Researcher: The target is Gar1, a component of the H/ACA RNA-protein complex from Methanomicrobiales, and the binder is a nanobody.

Target sequence: MKVIGRINAICGRRLMIVRCDAAQLPKLYSIVVDQRMHPVGKIMDLFGNVSKPYATVLCQDQCTSQPGEKVFAR

Starting nanobody: EVQLVESGGGLVQPGGSLTLSCAASGSSYIIEVMAWYRQAPGKKRELVAGIFRDGSMKYMDSVKGRFTISRDNAKNSVYLQMNSLRAEDTAVYYCAAIARSDIFYQYWGQGTLVTVSS

Structure prediction before any mutation:
Amino acid sequence: MKVIGRINAICGRRLMIVRCDAAQLPKLYSIVVDQRMHPVGKIMDLFGNVSKPYATVLCQDQCTSQPGEKVFAR
Amino acid sequence: EVQLVESGGGLVQPGGSLTLSCAASGSSYIIEVMAWYRQAPGKKRELVAGIFRDGSMKYMDSVKGRFTISRDNAKNSVYLQMNSLRAEDTAVYYCAAIARSDIFYQYWGQGTLVTVSS
């Protein structure tokens, strides 16, 4: 039940940039799931500033999610 | 490879209860997510509830307050307590698990039938 944020952008075929909530930052290499709890990818990097953090998510094969969709991680 | 074995399905009257169980075996991989899905005849399979390794949970709206998901990490097992069952809960229930290896694989059980009928 932990929303890390919404997809901000898809970069190439396999990277997503997710705008995160500073209060609930994901851990590096955590699994990312979609709203139906299917696997999307894993957290590869955290960047941005303390008030506007972002995560880079590497999709398993290619990103099938759309910008604006919620993704979840532990 | 992860193998999932479901149990606990059956026939129950409306308002009744059932507990579904699922055990994951056959791998030393960490099981990050365990979940229950269901598929009624003629409908798409839908998430019922899921639980992360740390205990974080997600439920579909129609089962909140009636169903409870839990997991035992030592046994790699997930449970679904279903109370106040309704006819619309009739479906094949599938256990699923996401295991960590070099990538994340999602594994599925064979399904267990739950029938809610007078």

Where do they meet?

Modeller: The site spans target strand residues such as Ile31 and Lys42, the loop from Gln35 to Pro39, and the chain ends, Met1 and Arg74. Numbering is sequential along each chain, with no antibody scheme. All structures and outcomes here come from calculation rather than experiment.

Researcher: With the starting nanobody as the template, what does isoleucine 51 to valine in CDR2 do?

Modeller: It is predicted to be tolerated, ranking about level. Either side chain only grazes target Met37, so trimming a carbon probably costs little. Binder Ser56 gains a hydrogen bond to the backbone of target Met1, without clear benefit, and the template stays.

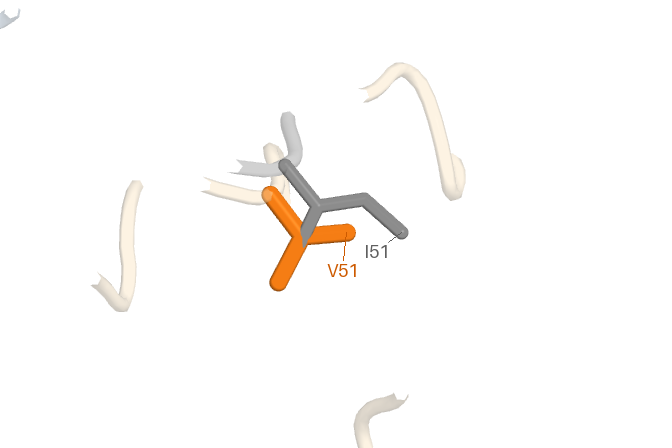
Isoleucine 51 to valine, with the old side chain gray and the new orange; target residues, blue in other close-ups, are too distant to draw. Only one of the repeated predictions is pictured each time, with dashes for its possible hydrogen bonds; the text follows the consensus of the predictions, so the two can differ.

Researcher: And lysine 58 to leucine, also in CDR2?

Modeller: It underperforms in silico. Lysine lies against target Gln35 and Met37, while the variant cannot be placed reliably. A long, flexible chain with a charged tip may suit this partly polar patch better than a branched hydrocarbon.

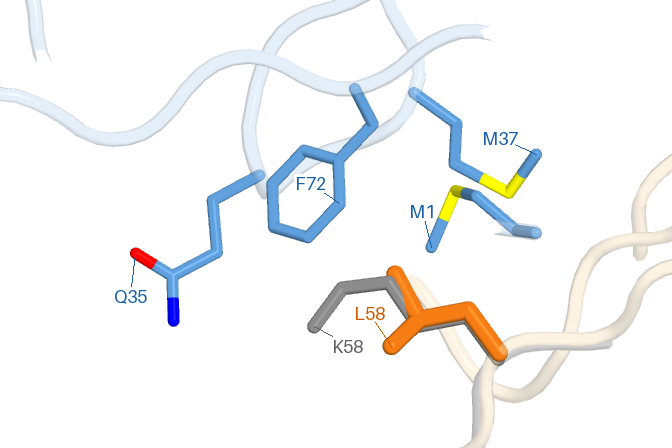
Lysine 58 to leucine, beside target Met1, Gln35, Met37 and Phe72.

Researcher: What about glutamine 106 to histidine in CDR3?

Modeller: The calculation disfavors it. Glutamine hydrogen-bonds to target His38 and rests on Pro39. Histidine's contacts are uncertain, but its rigid ring, though polar, may not reproduce that fit.

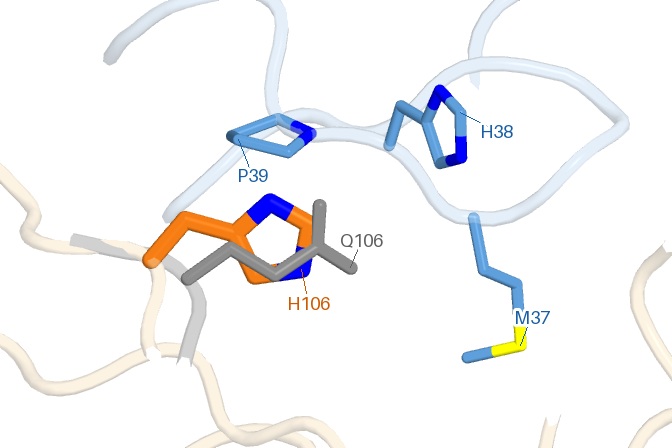
Glutamine 106 to histidine, near target Met37, His38 and Pro39.

Researcher: How does isoleucine 51 to tryptophan fare?

Modeller: It comes out behind in the prediction. Isoleucine's marginal contact with target Met37 doesn't explain this, and the variant has no dependable structure. Since valine is tolerated, the bulky ring may disturb the nanobody's own packing.

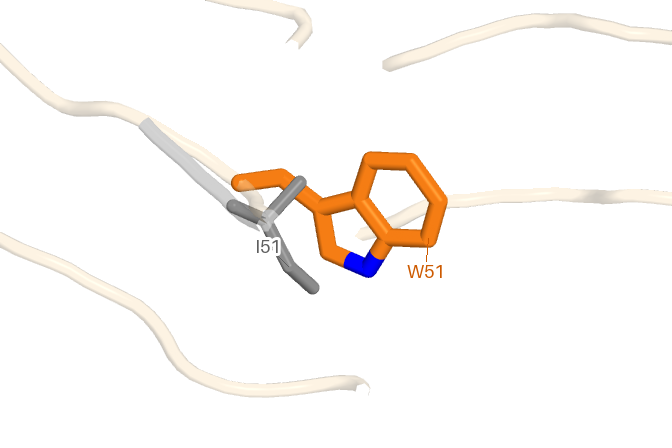
Isoleucine 51 to tryptophan, with no target residue near enough to show.

Researcher: And lysine 58 to valine?

Modeller: The modelled interface deteriorates sharply, and the binding arrangement becomes uncertain. Valine, like leucine, lacks the charge, and being shorter still, it may be less able to reach target Gln35 and Met37.

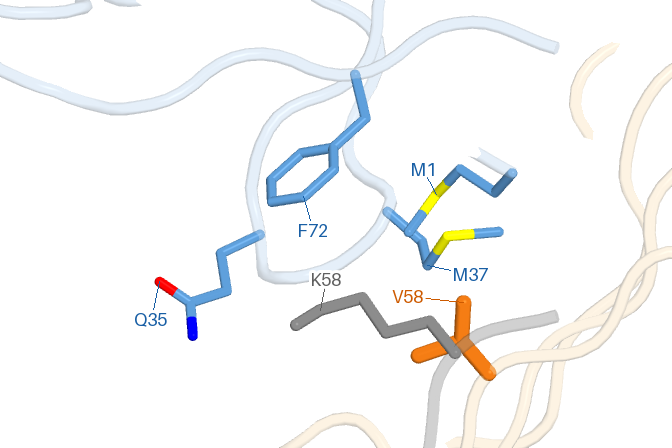
Lysine 58 to valine, with target Met1, Gln35, Met37 and Phe72.

Researcher: What happens with isoleucine 98 to leucine in CDR3?

Modeller: That substitution is predicted to be very damaging. Isoleucine sits against the hydrophobic target residues Ile31 and Pro39, whereas leucine yields no trustworthy placement. The two are equal in size, which suggests that the branch position matters.

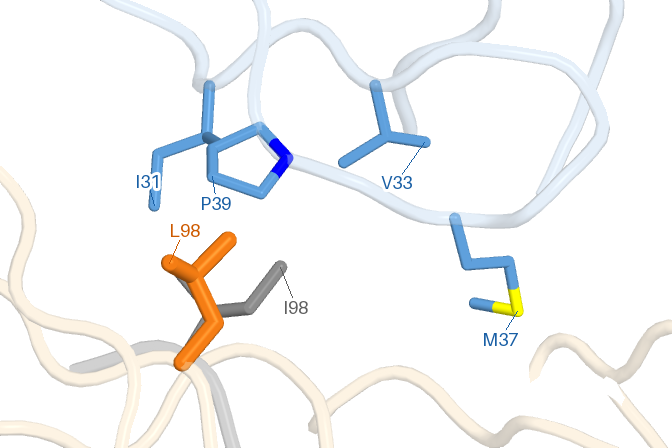
Isoleucine 98 to leucine, facing target Ile31, Val33, Met37 and Pro39.

Researcher: And phenylalanine 52 to leucine in CDR2?

Modeller: It falls far behind in the prediction. The ring spans target Met37, Ala73 and Arg74. Leucine's contacts are unresolved, but hydrophobicity without that broad, flat face seems insufficient.

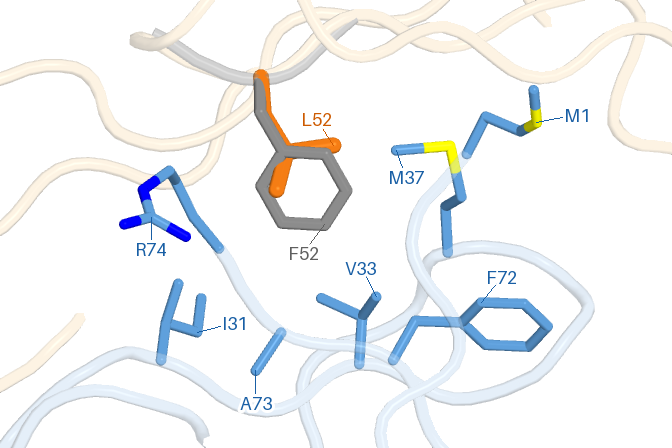
Phenylalanine 52 to leucine, overlaid on the template's pose near target Met37, Ala73 and Arg74.

Researcher: What of phenylalanine 52 to valine?

Modeller: It is strongly disfavored by the calculation. No convincing complex emerges, and valine is probably too short to bridge target Met37 and the C-terminal residues as the ring does.

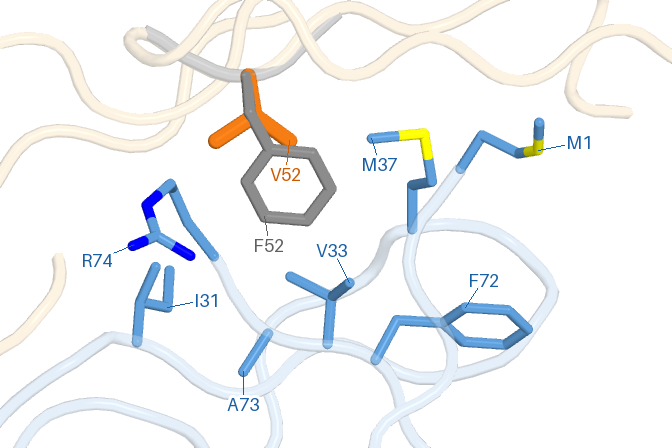
Phenylalanine 52 to valine, superimposed on the template's pose beside target Met37, Ala73 and Arg74.

Researcher: How does the trial of glutamine 106 to isoleucine go?

Modeller: The modelled interface deteriorates. Isoleucine could in principle cover target Pro39, but its side chain cannot hydrogen-bond to His38 and branches near the backbone. Either might matter, though the model is too uncertain to say.

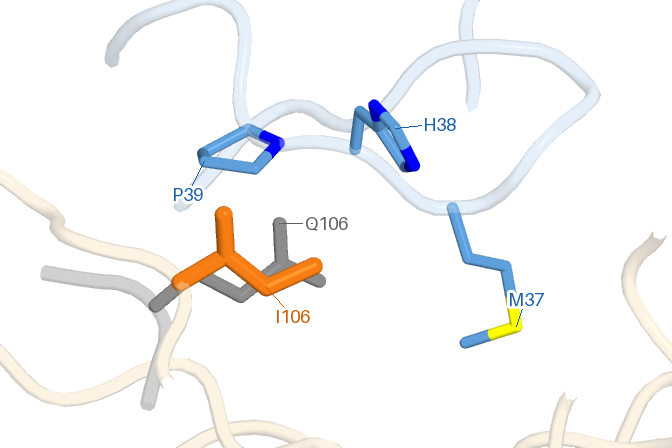
Glutamine 106 to isoleucine, alongside target Met37, His38 and Pro39.

Researcher: And glutamine 106 to tyrosine?

Modeller: It underperforms by a wide margin in silico, leaving no reliable contacts to inspect. Taken with histidine and isoleucine, this suggests that the space beside target His38 and Pro39 suits a slim, flexible side chain.

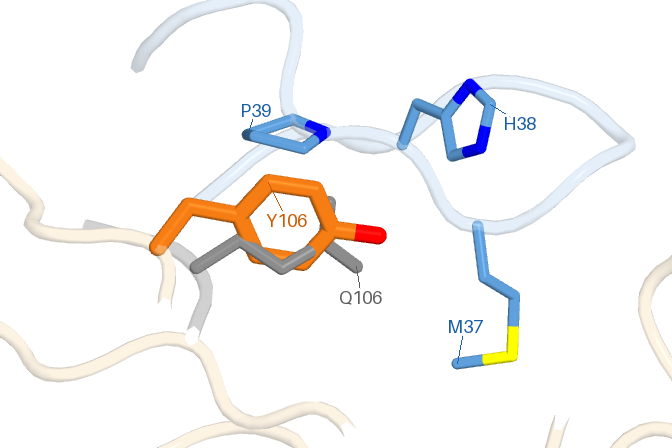
Glutamine 106 to tyrosine, next to target Met37, His38 and Pro39.

Researcher: What does isoleucine 98 to phenylalanine give?

Modeller: A large predicted setback. The packing against target Ile31 and Pro39 has no credible replacement. With both leucine and phenylalanine disfavored, the position appears to select for shape as well as hydrophobicity.

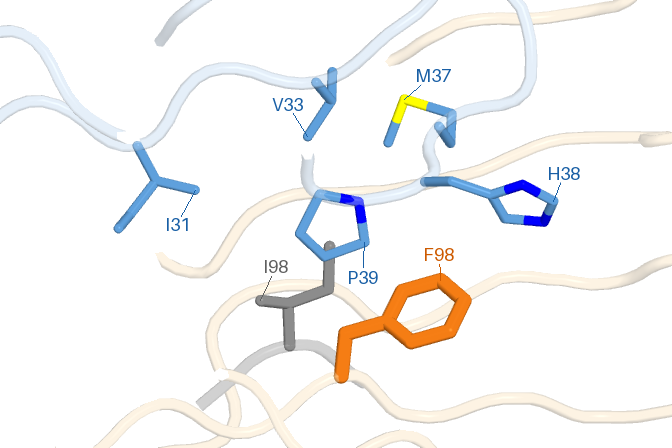
Isoleucine 98 to phenylalanine, with target Ile31, Val33, Met37, His38 and Pro39.

Researcher: And phenylalanine 52 to alanine?

Modeller: It is predicted to be severely damaging, and the nanobody's position is unsettled. A methyl group presumably leaves target Met37, Ala73 and Arg74 poorly covered, consistent with the other smaller replacements.

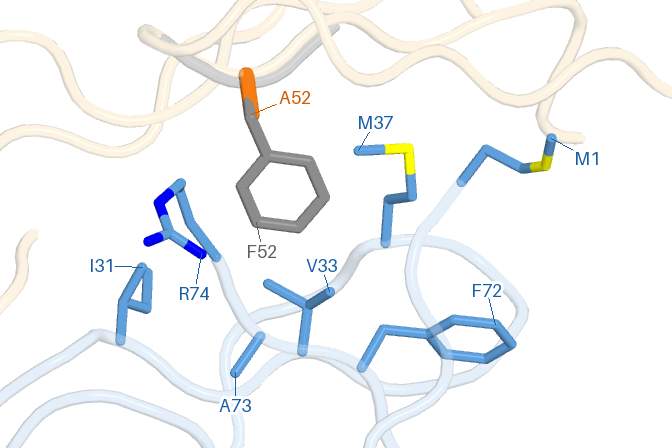
Phenylalanine 52 to alanine, laid onto the template's pose by target Met37, Ala73 and Arg74.

Researcher: In CDR1, what about glutamate 32 to tyrosine?

Modeller: It is roughly neutral in silico. Both residues merely brush target Ile31, which may be why such different chemistry matters so little. Glutamate stays in the template.

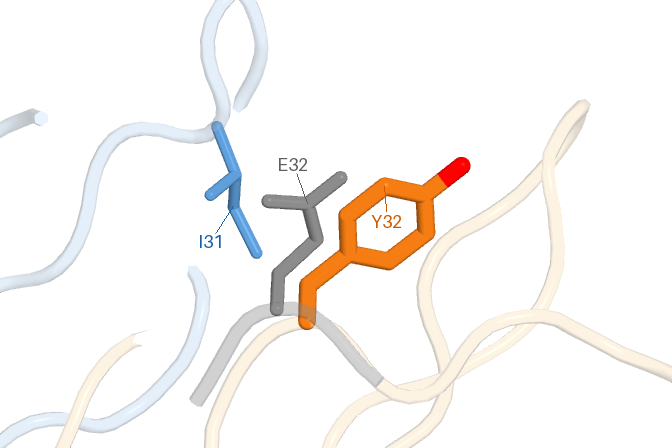
Glutamate 32 to tyrosine, near target Ile31.

Researcher: And glycine 50 to serine in CDR2?

Modeller: The calculation heavily disfavors it. Glycine hardly meets target Met37 and the variant's placement is doubtful, so contacts offer little explanation. There may be no room for a side chain, or the backbone may need glycine's flexibility.

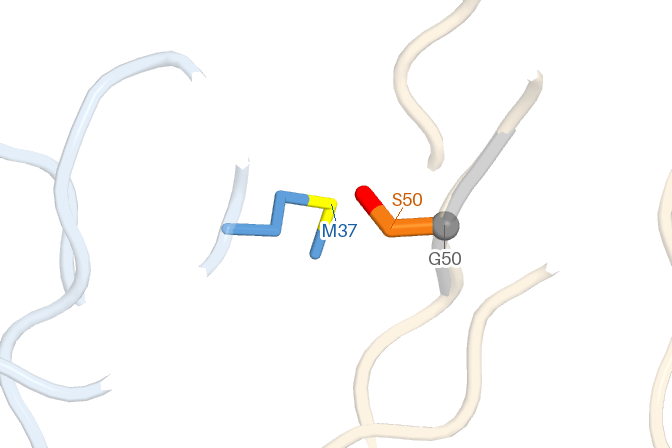
Glycine 50 to serine, overlaid on the template's pose with target Met37.

Researcher: What follows from arginine 100 to serine in CDR3?

Modeller: It outperforms the template in silico. Arginine only skims target Tyr29, serine makes no consistent target contact, and binder Lys58 loses its packing against target Gln35. These contacts don't explain the gain, though shedding a long, charged side chain with little to do may help. This variant becomes the template.

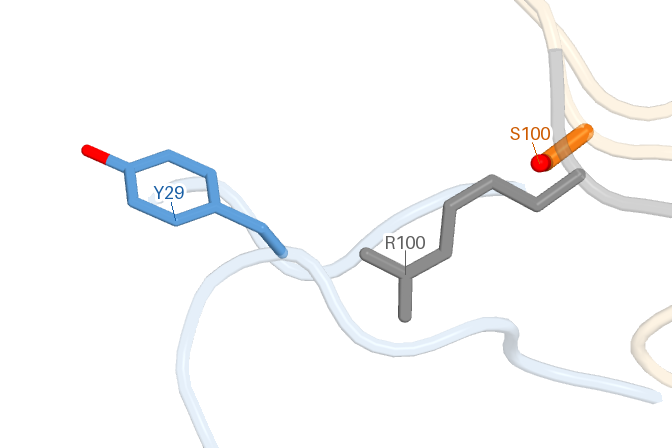
Arginine 100 to serine, near target Tyr29.

Researcher: On that template, how does aspartate 54 to glutamate in CDR2 fare?

Modeller: It comes out ahead in the prediction. Aspartate packs against target Arg74 and forms a salt bridge with it, while glutamate keeps only the packing. A backbone hydrogen bond between binder Met57 and target Met1, also seen in the starting design, is regained. The longer side chain may let CDR2 settle more comfortably. Glu54 joins Ser100 in the template.

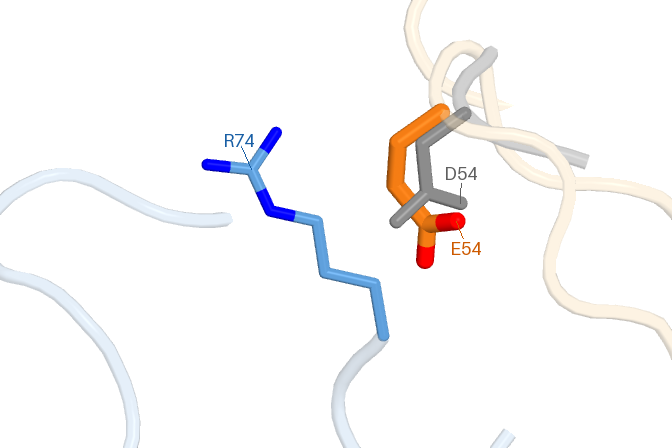
Aspartate 54 to glutamate, beside target Arg74.

Researcher: And isoleucine 103 to threonine in CDR3?

Modeller: The modelled interface improves. Isoleucine leans on target Gln60, whereas threonine only lightly touches Gln60 and Lys42. Elsewhere, binder Phe52 gains packing with target Val33, binder Phe104 with target Pro39, and binder Ser100 hydrogen-bonds to target Lys42. Binder Gln106 loses its hydrogen bond to target His38, so that bond seems dispensable here. A smaller, polar residue may allow CDR3 to reseat, and the substitution is kept.

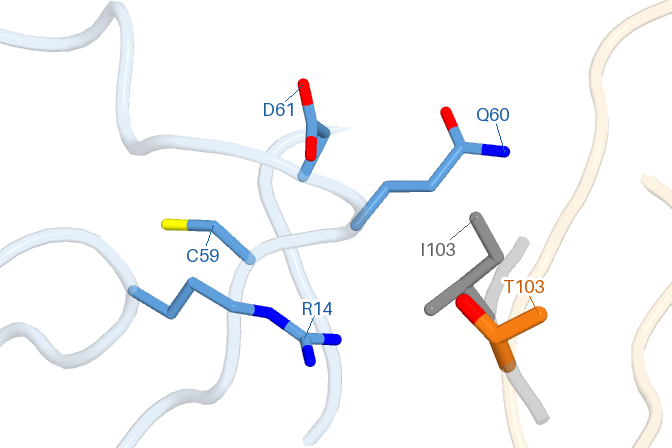
Isoleucine 103 to threonine, with target Arg14, Cys59, Gln60 and Asp61.

Researcher: Which design is best overall?

Modeller: The one combining arginine 100 to serine, aspartate 54 to glutamate and isoleucine 103 to threonine. It ranks far above the start, with a confidently predicted interface.

Its sequence: EVQLVESGGGLVQPGGSLTLSCAASGSSYIIEVMAWYRQAPGKKRELVAGIFREGSMKYMDSVKGRFTISRDNAKNSVYLQMNSLRAEDTAVYYCAAIASSDTFYQYWGQGTLVTVSS

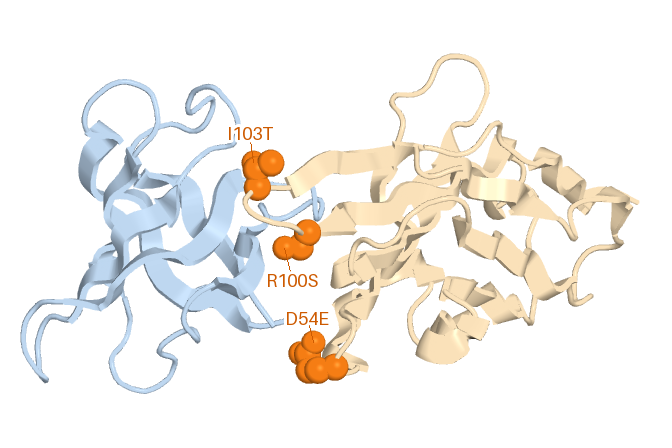
The final complex, with the target pale blue, the binder pale orange and side chains differing from the start as orange spheres.

Researcher: So what does this target want from a binder?

Modeller: The predictions favor a closely fitted hydrophobic centre. That means an aromatic ring at binder position 52, where phenylalanine covers target Val33, Met37, Ala73 and Arg74, and isoleucine at 98 against target Ile31 and Pro39. Beside them, they favor long, flexible polar residues: Lys58 along target Met1, Gln35 and Met37, and Gln106 on target Pro39.

The binder's framework residues Tyr37, Leu47 and Trp108 hold the target loop from Arg36 to His38, while its Phe104 reaches target Ile31, Pro39 and Gln60, though no trial varies them. Around this centre, the calculation prefers glutamate at 54 against target Arg74, and small polar residues at 100 and 103 near target Lys42.

Binder position 32 tolerates tyrosine, and 51 tolerates valine. The predictions argue against shrinking Phe52, reshaping Ile98, putting branched hydrocarbons at 58, rings or isoleucine at 106, tryptophan at 51, or even a side chain as small as serine in place of Gly50.